Substitutions in a minibinder against RuvC

The target is crossover junction endodeoxyribonuclease RuvC: MIILGIDPGLATIGYGVIEKNTGRKPALKYVSCGLIETSPTEVRPERLKKINNELSRLIKKHKPNVLVMENLYFFKNLKTAIPVSQAGGVILLTAAKNNLPVFSFTPLQVKMTVTGFGRAEKTEVQSKIKKLLGLKELPKADDAADALAVALTYIIKET

We start from this 88-residue minibinder: NQESEILRALVIRNLGLVQQDLDIIEARPSPASEGWGDELLDLLEEMAEAVREDPDLGPAQDELLRDIRRLSRAIRRFQRRLRRAANQ

Co-folded model of the target and the binder:
């Protein structure tokens, strides 16, 4: 089965693609990760359109079985809450149009699942991602690494 | 105003998420559970700060603060139960 993890945002959305093999090796296979980027100088509808287009391309390319999103707590920055929620709505709509079931986990759930510790440091999360996926190094973009952690959370909790 | 209505909706949503996380932690207590409780308490305090700073919430301000305090107390009660169990 193929899992698409999403670290939502407006300017930067992380994505990670992991294949889970049952009865085959490797059990977990890193497939792809990266960013969807939009410029703050672009008008909001064009930024949202770009997210839909790029996410649709990823879904058609990788044919994931599920999309997994981080369920953000927005209180730290109200000025970003509406734009990021709108981007989240586009992600949900795009998934629905492709008949892709969506699962969500809070940042705490991601940390708990990947590391077993609620106050785990970022380096501990990153080390666990590398080990579970057999990577020599993480992607340089933190949002892409975070999206892999979101996908891993689904795999650990739901399979 | 529109900004205050959005804050109210976000606080209500996130109180639901905090309750769900607390339910998960309470169902499977572990040595890490106190630290997870601390993370939830930090989030609740950030929400309370945002609510206190928005006078345009009107009566909803007190309602939201009351709900935040109620959930904070539930988390602290759970942490106390954890500490008593660990000391027995």
């Amino acid at each position: 089965m193929i899992i698409l993890g999403i670290d939502p945002g407006l300017a930067t959305i992380g994505y990670g693609v992991i294949e889970k093999n049952t009865g085959r090796k490797p059990a977990l296979k890193y497939v792809s990760c990266g960013l969807i980027e939009t410029s703050p100088t672009e008008v909001r509808p064009e930024r949202l359109k770009k997210i839909n287009n790029e996410l649709s391309r990823l879904i058609k390319k990788h044919k994931p079985n599920v999309l997994v999103m981080e369920n953000l707590y927005f209180f730290k920055n109200l000025k970003t809450a509406i734009p990021v929620s709108q981007a989240g709505g586009v992600i949900l709509l795009t998934a629905a149009k492709n008949n892709l079931p969506v699962f969500s986990f809070t940042p705490l759930q991601v940390k708990m699942t990947v590391t077993g510790f609620g106050r785990a440091e970022k380096t501990e999360v990153q080390s666990k991602i590398k080990k579970l996926l057999g990577l020599k190094e993480l992607p340089k973009a933190d949002d892409a690494a975070d999206a892999l952690a979101v996908a891993l959370t689904y795999i650990i909790k739901e399979t | 105003n529109q900004e205050s209505e959005i804050l109210r909706a976000l606080v209500i949503r996130n109180l639901g998420l905090v309750q769900q996380d607390l339910d998960i932690i309470e169902a499977r207590p572990s040595p890490a559970s106190e630290g997870w409780g601390d993370e939830l308490l930090d989030l609740l305090e950030e929400m309370a700060e945002a609510v206190r700073e928005d006078p345009d919430l009107g009566p909803a301000q007190d309602e939201l603060l009351r709900d935040i305090r109620r959930l904070s107390r539930a988390i602290r009660r759970f942490q106390r139960r954890l500490r008593r169990a660990a000391n027995q």

All structures and effects here are computed predictions, and none has been confirmed by experiment.

Variant 1. We begin with L17→R in the binder's first helix, and the modelled interaction gets weaker. Leucine rests against the target's N71, Y73 and T106, whereas with arginine the binder cannot be reliably placed. A long, charged side chain probably fits this site poorly. The starting design remains the current lead.

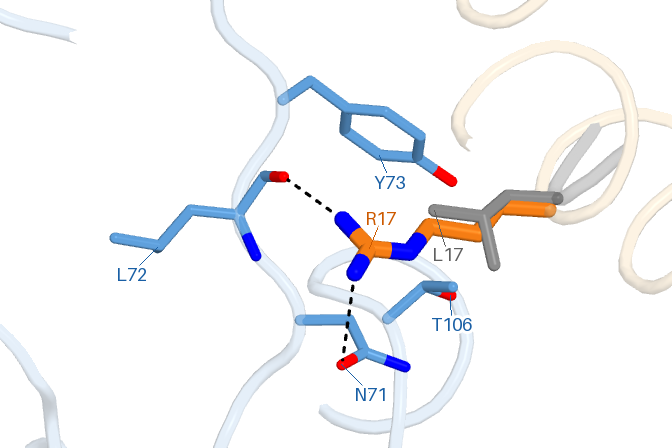
L17→R beside target N71, Y73 and T106, with the old side chain in gray, the new one in orange and target residues in blue. Here and below, any dashes link polar atoms that lie close in one sampled model; a bond that most other predictions lack is treated as absent in the text.

Variant 2. Pairing N14→L with I24→Y, both in the first helix, weakens the modelled interaction. Originally N14 touches the target's Y73 and F75, and I24 meets its Q109. The variant has no dependable docking arrangement, so we cannot tell which substitution is responsible. Neither is kept.

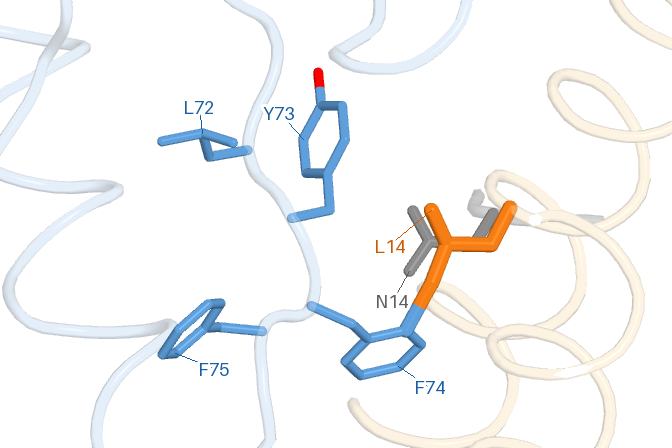
N14→L near target Y73, F74 and F75.

Variant 3. The second helix takes E39→Y, L43→V, E46→D and M47→I, and the modelled interaction gets stronger. Y39 gives up a salt bridge to target K111 and contact with R119, but stays against L108. V43 keeps target Y73 and releases F75, D46 moves from target K76 to F75, and I47 only grazes F75. An aromatic ring may suit the hydrophobic L108 better than glutamate does, though no single substitution can take the credit. All four enter the current lead.

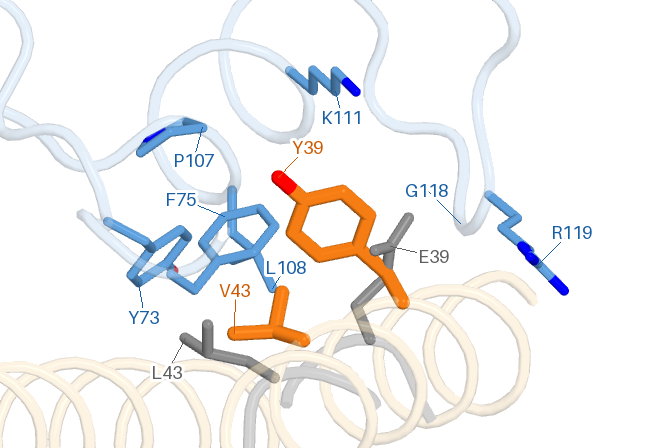
E39→Y and L43→V with target Y73, F75, L108, K111 and R119.

Variant 4. With L17→F, D21→I, A32→R and I47→T, the modelled interaction becomes far weaker. In the current lead, D21 hydrogen-bonds to the target's Y73 and T106, L17 lies against its N71 and Y73, and binder A32 and I47 make only glancing contacts. Isoleucine cannot supply those hydrogen bonds, one possible reason why no convincing complex emerges. We discard the set.

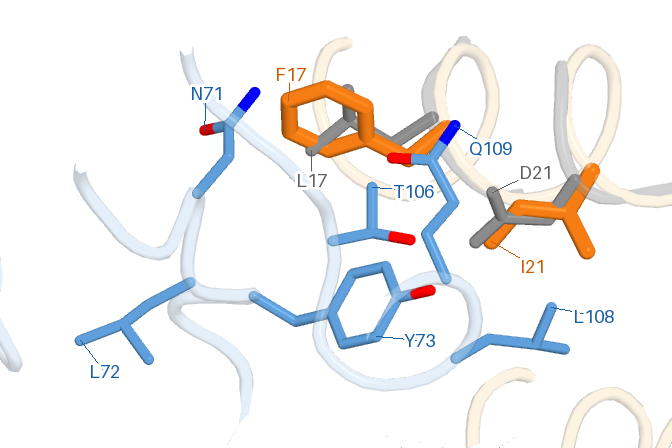
L17→F and D21→I laid onto the earlier pose, near target N71, Y73, T106 and L108.

Variant 5. L7→T, early in the first helix, leaves the modelled interaction about the same. Leucine sits against target L78, which the smaller, more polar threonine scarcely reaches. That contact seems to contribute little here, and the current lead keeps L7.

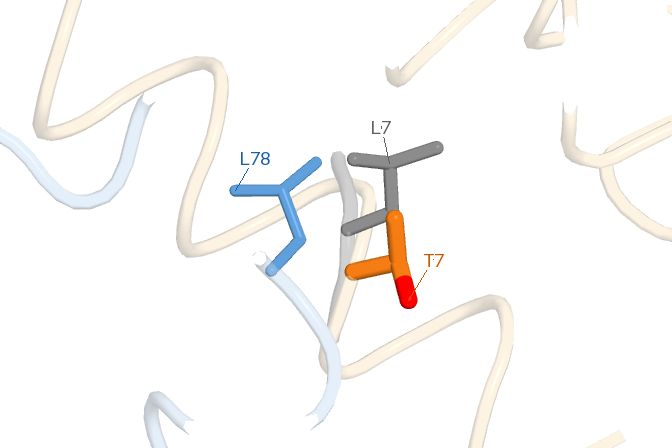
L7→T beside target L78.

Variant 6. Next come D42→Y and I47→Y in the second helix, giving a weaker modelled interaction. Binder position 42 trades its salt bridge with target R119 for contact with F75, while Y47 only brushes the target's Y73, F74 and L78. Contacts appear elsewhere, but binder N14 loses a hydrogen bond to the backbone of target F74. The polar losses may outweigh the gains, and both tyrosines are dropped.

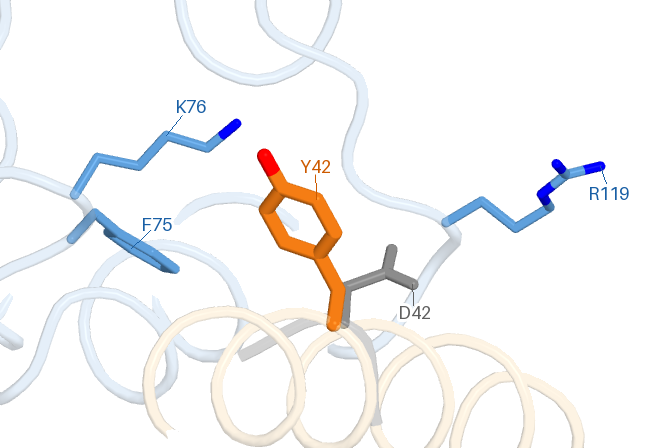
D42→Y with target F75, K76 and R119.

Variant 7. Combining D21→V, W36→F, D42→W and D46→R makes the modelled interaction much weaker. The side chain that hydrogen-bonds to target Y73 and T106 is gone, as is the salt bridge partner of R119. Binder W36, which spans the target's L108, K111, M112, F117 and G118, shrinks, and the charge beside target F75 reverses. Any of these could matter, since the variant's placement is too uncertain to interpret. The current lead stands.

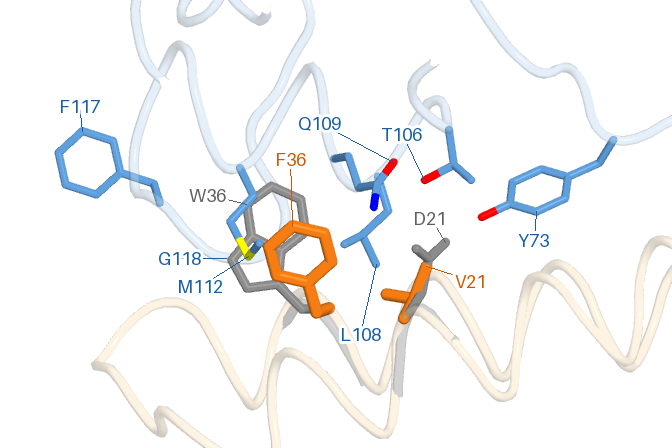
W36→F and D21→V laid onto the earlier pose, with target Y73, T106, L108, M112 and F117.

Variant 8. On its own, N14→M in the first helix strengthens the modelled interaction. Asparagine touches target Y73 and hydrogen-bonds to the backbone of F74; methionine gives up that bond and lies against both Y73 and F75. Binder E3 gains a salt bridge to target K79, and binder L7 and L10 reach target I82 and A81, although binder R13 loses a hydrogen bond. The benefit may therefore be spread along the helix. M14 joins the current lead.

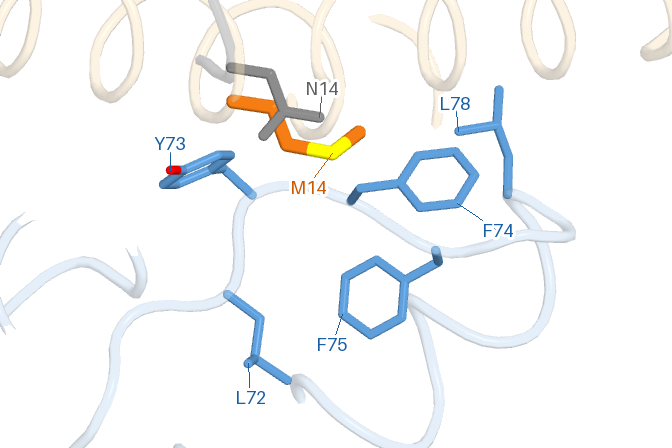
N14→M among target Y73, F74, F75 and L78.

Variant 9. After I47→L in the second helix, the modelled interaction is essentially unchanged. Isoleucine now contacts target F74, whereas leucine just skims L78, suggesting that this particular contact is dispensable. I47 stays.

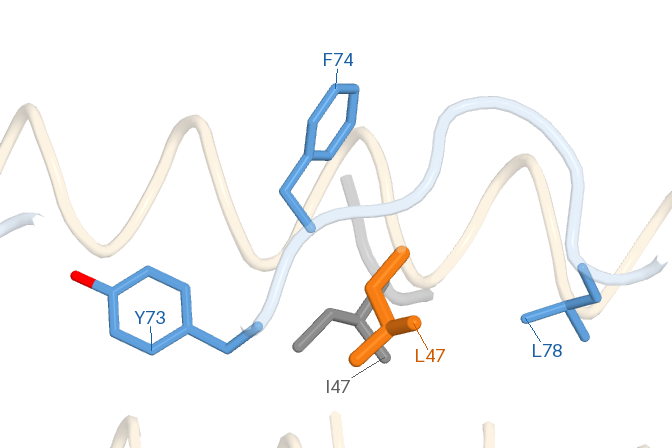
I47→L near target Y73, F74 and L78.

Variant 10. M14→G comes with L82→V in the third helix, and the modelled interaction grows stronger. Glycine loses target F75 and hardly meets Y73, but binder L7, L10 and V11 all settle against target F74 as the recent contacts with K79, A81 and I82 disappear. Removing the side chain may let the first helix sit differently. Binder position 82 has no lasting target contact before or after, yet we cannot exclude a contribution from it. Both substitutions are carried forward.

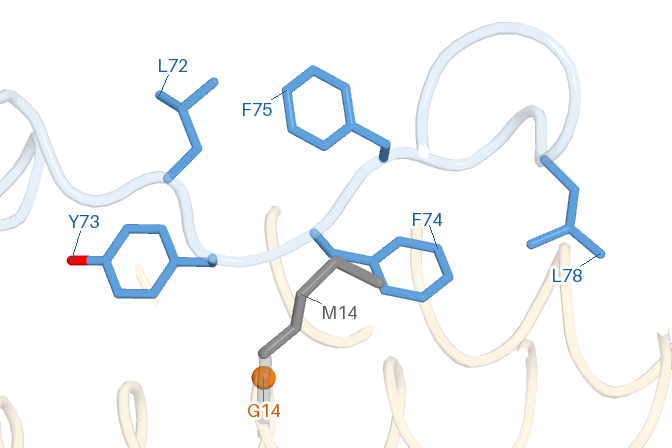
M14→G beside target Y73, F74 and F75.

Variant 11. Shortening a side chain on each of the first two helices, with I6→V and L40→V, leaves the modelled interaction far weaker. V6 still touches target I82, while V40 keeps target Y73 but loses L108. The binder shifts, and its L7, L10 and V11 all leave target F74. New contacts around target A81 and I82 apparently fail to compensate, so we retain I6 and L40.

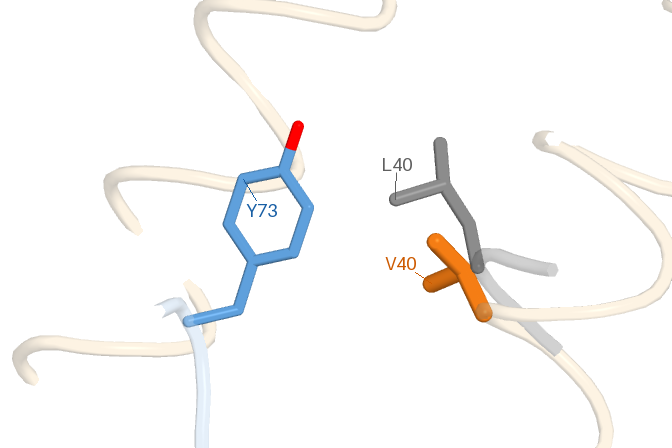
L40→V beside target Y73, with the old binder laid onto the new pose.

Variant 12. The single substitution V18→K in the first helix sharply weakens the modelled interaction. Valine lies against target Y73, and with lysine no trustworthy arrangement is found. The likely difficulty is burying a longer, charged side chain where a compact hydrophobic one fits. V18 remains.

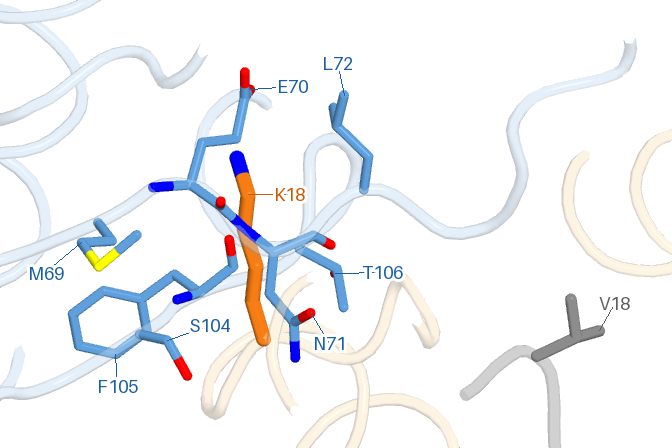
V18→K laid onto the earlier pose, near target N71, L72, F105 and T106.

Variant 13. With V43→S in the second helix, the modelled interaction holds roughly steady. Serine touches target Y73 as valine does, so a small polar residue seems tolerable. Meanwhile, binder L7 and L10 exchange target F74 for I82 and A81, suggesting that the first helix has more than one workable seating. The current lead keeps V43.

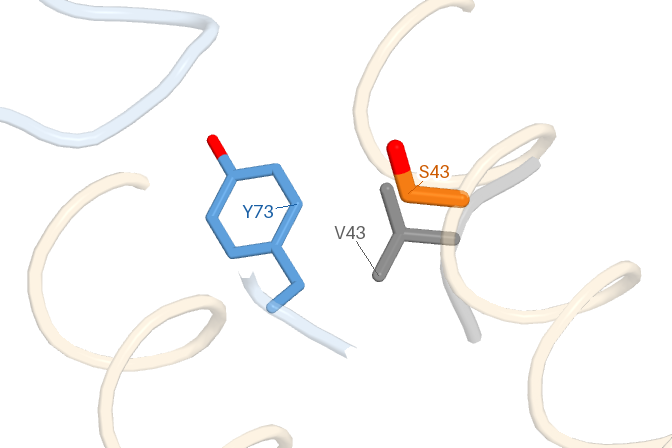
V43→S next to target Y73.

Variant 14. Introducing G14→V and A32→V weakens the modelled interaction. V14 presses against target Y73 and F74, while V32, like alanine, only grazes the target loop around F117. Despite new hydrogen bonds elsewhere, binder V11, W36 and L40 lose their respective contacts with target F74, F117 and Y73. The branched side chains may disturb neighbouring packing, but their effects cannot be separated. Neither is adopted.

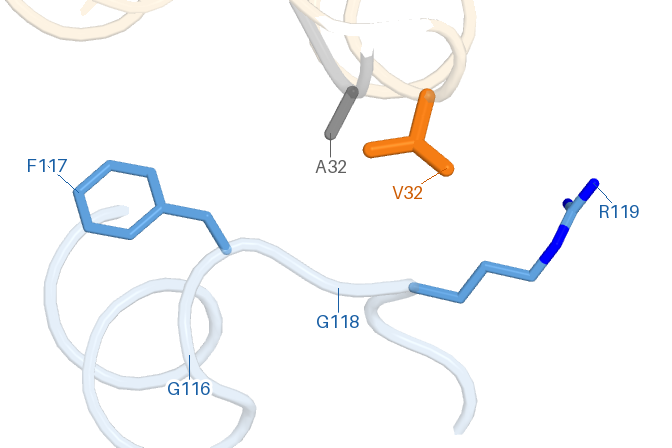
A32→V beside target G116, F117, G118 and R119.

Variant 15. For I6→A and R13→L in the first helix, the modelled interaction comes out weaker. A6 loses target I82 and barely reaches L78. R13 hydrogen-bonds to target N71 and the backbone of L72, whereas leucine makes no consistent contact. Either loss could explain the result, and both original residues stay.

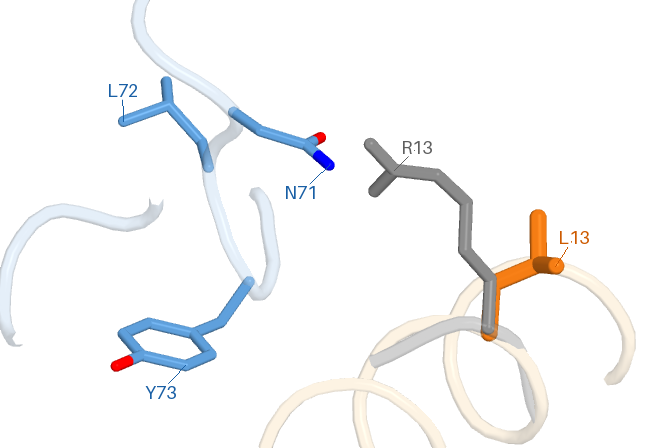
R13→L with target N71, L72 and Y73.

Variant 16. Together, L10→R, I25→Y, W36→Q and E49→Y greatly weaken the modelled interaction. In the current lead, L10 meets target F74, I25 lightly touches target L108 and M112, W36 covers those two and the adjoining loop, and E49 forms a salt bridge with target K76. The variant cannot be placed with confidence. Losing hydrophobic surface and a charge pair plausibly contributes, and we keep none of the four.

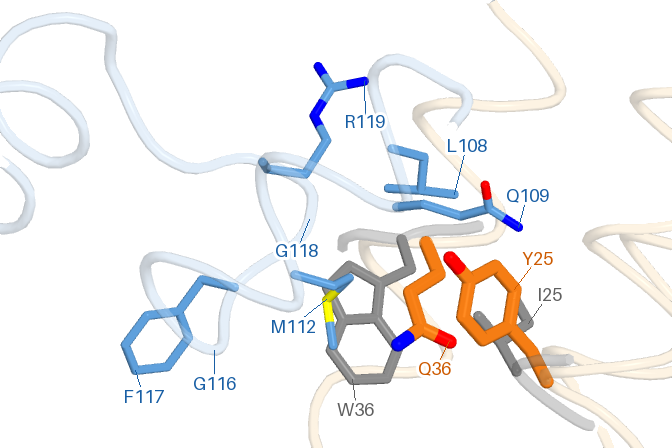
W36→Q and I25→Y with target L108, M112, F117 and G118.

The best design overall is variant 10, whose modelled interaction is far stronger than the starting design's and whose interface is confidently predicted. It carries N14→G, E39→Y, L43→V, E46→D, M47→I and L82→V: NQESEILRALVIRGLGLVQQDLDIIEARPSPASEGWGDYLLDVLEDIAEAVREDPDLGPAQDELLRDIRRLSRAIRRFQRRVRRAANQ

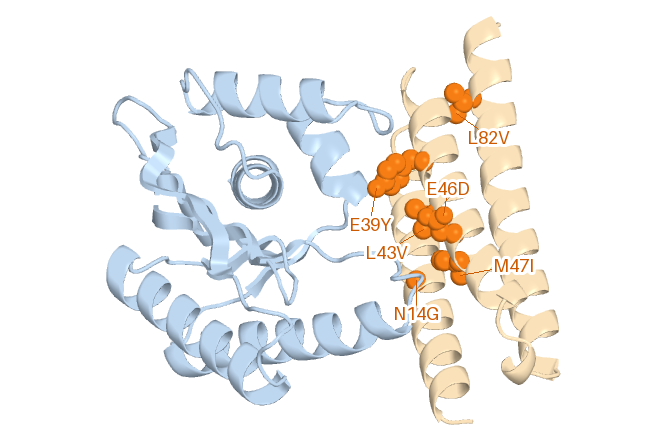
The final complex, with the target in pale blue, the binder in pale orange and side chains that differ from the start as orange spheres.

So what does RuvC want from a binder? The predictions favor hydrophobic cover for two aromatic loop residues. Binder L17, V18, Y39, L40 and V43 surround target Y73, while binder L7, L10, V11, I47 and A50 gather around target F74. The large ring of binder W36 covers target L108, M112 and the loop from G116 to G118, and binder I6 meets target I82.

The favored design also supplies specific polar partners. Its D21 hydrogen-bonds to target Y73, T106 and Q109, its R13 to target N71 and the L72 backbone, and its E49 pairs with target K76. These three, like W36, change only alongside other substitutions, so their individual importance is inferred.

On the binder, position 14 does better with methionine than asparagine, and better again with glycine accompanied by L82→V, so no simple size rule applies. Positions 7, 43 and 47 tolerate threonine, serine and leucine, respectively. The predictions argue most directly against long, positively charged side chains at 17 and 18, and more tentatively against trimming I6 and L40 or giving up the hydrogen bonds at 13 and 21.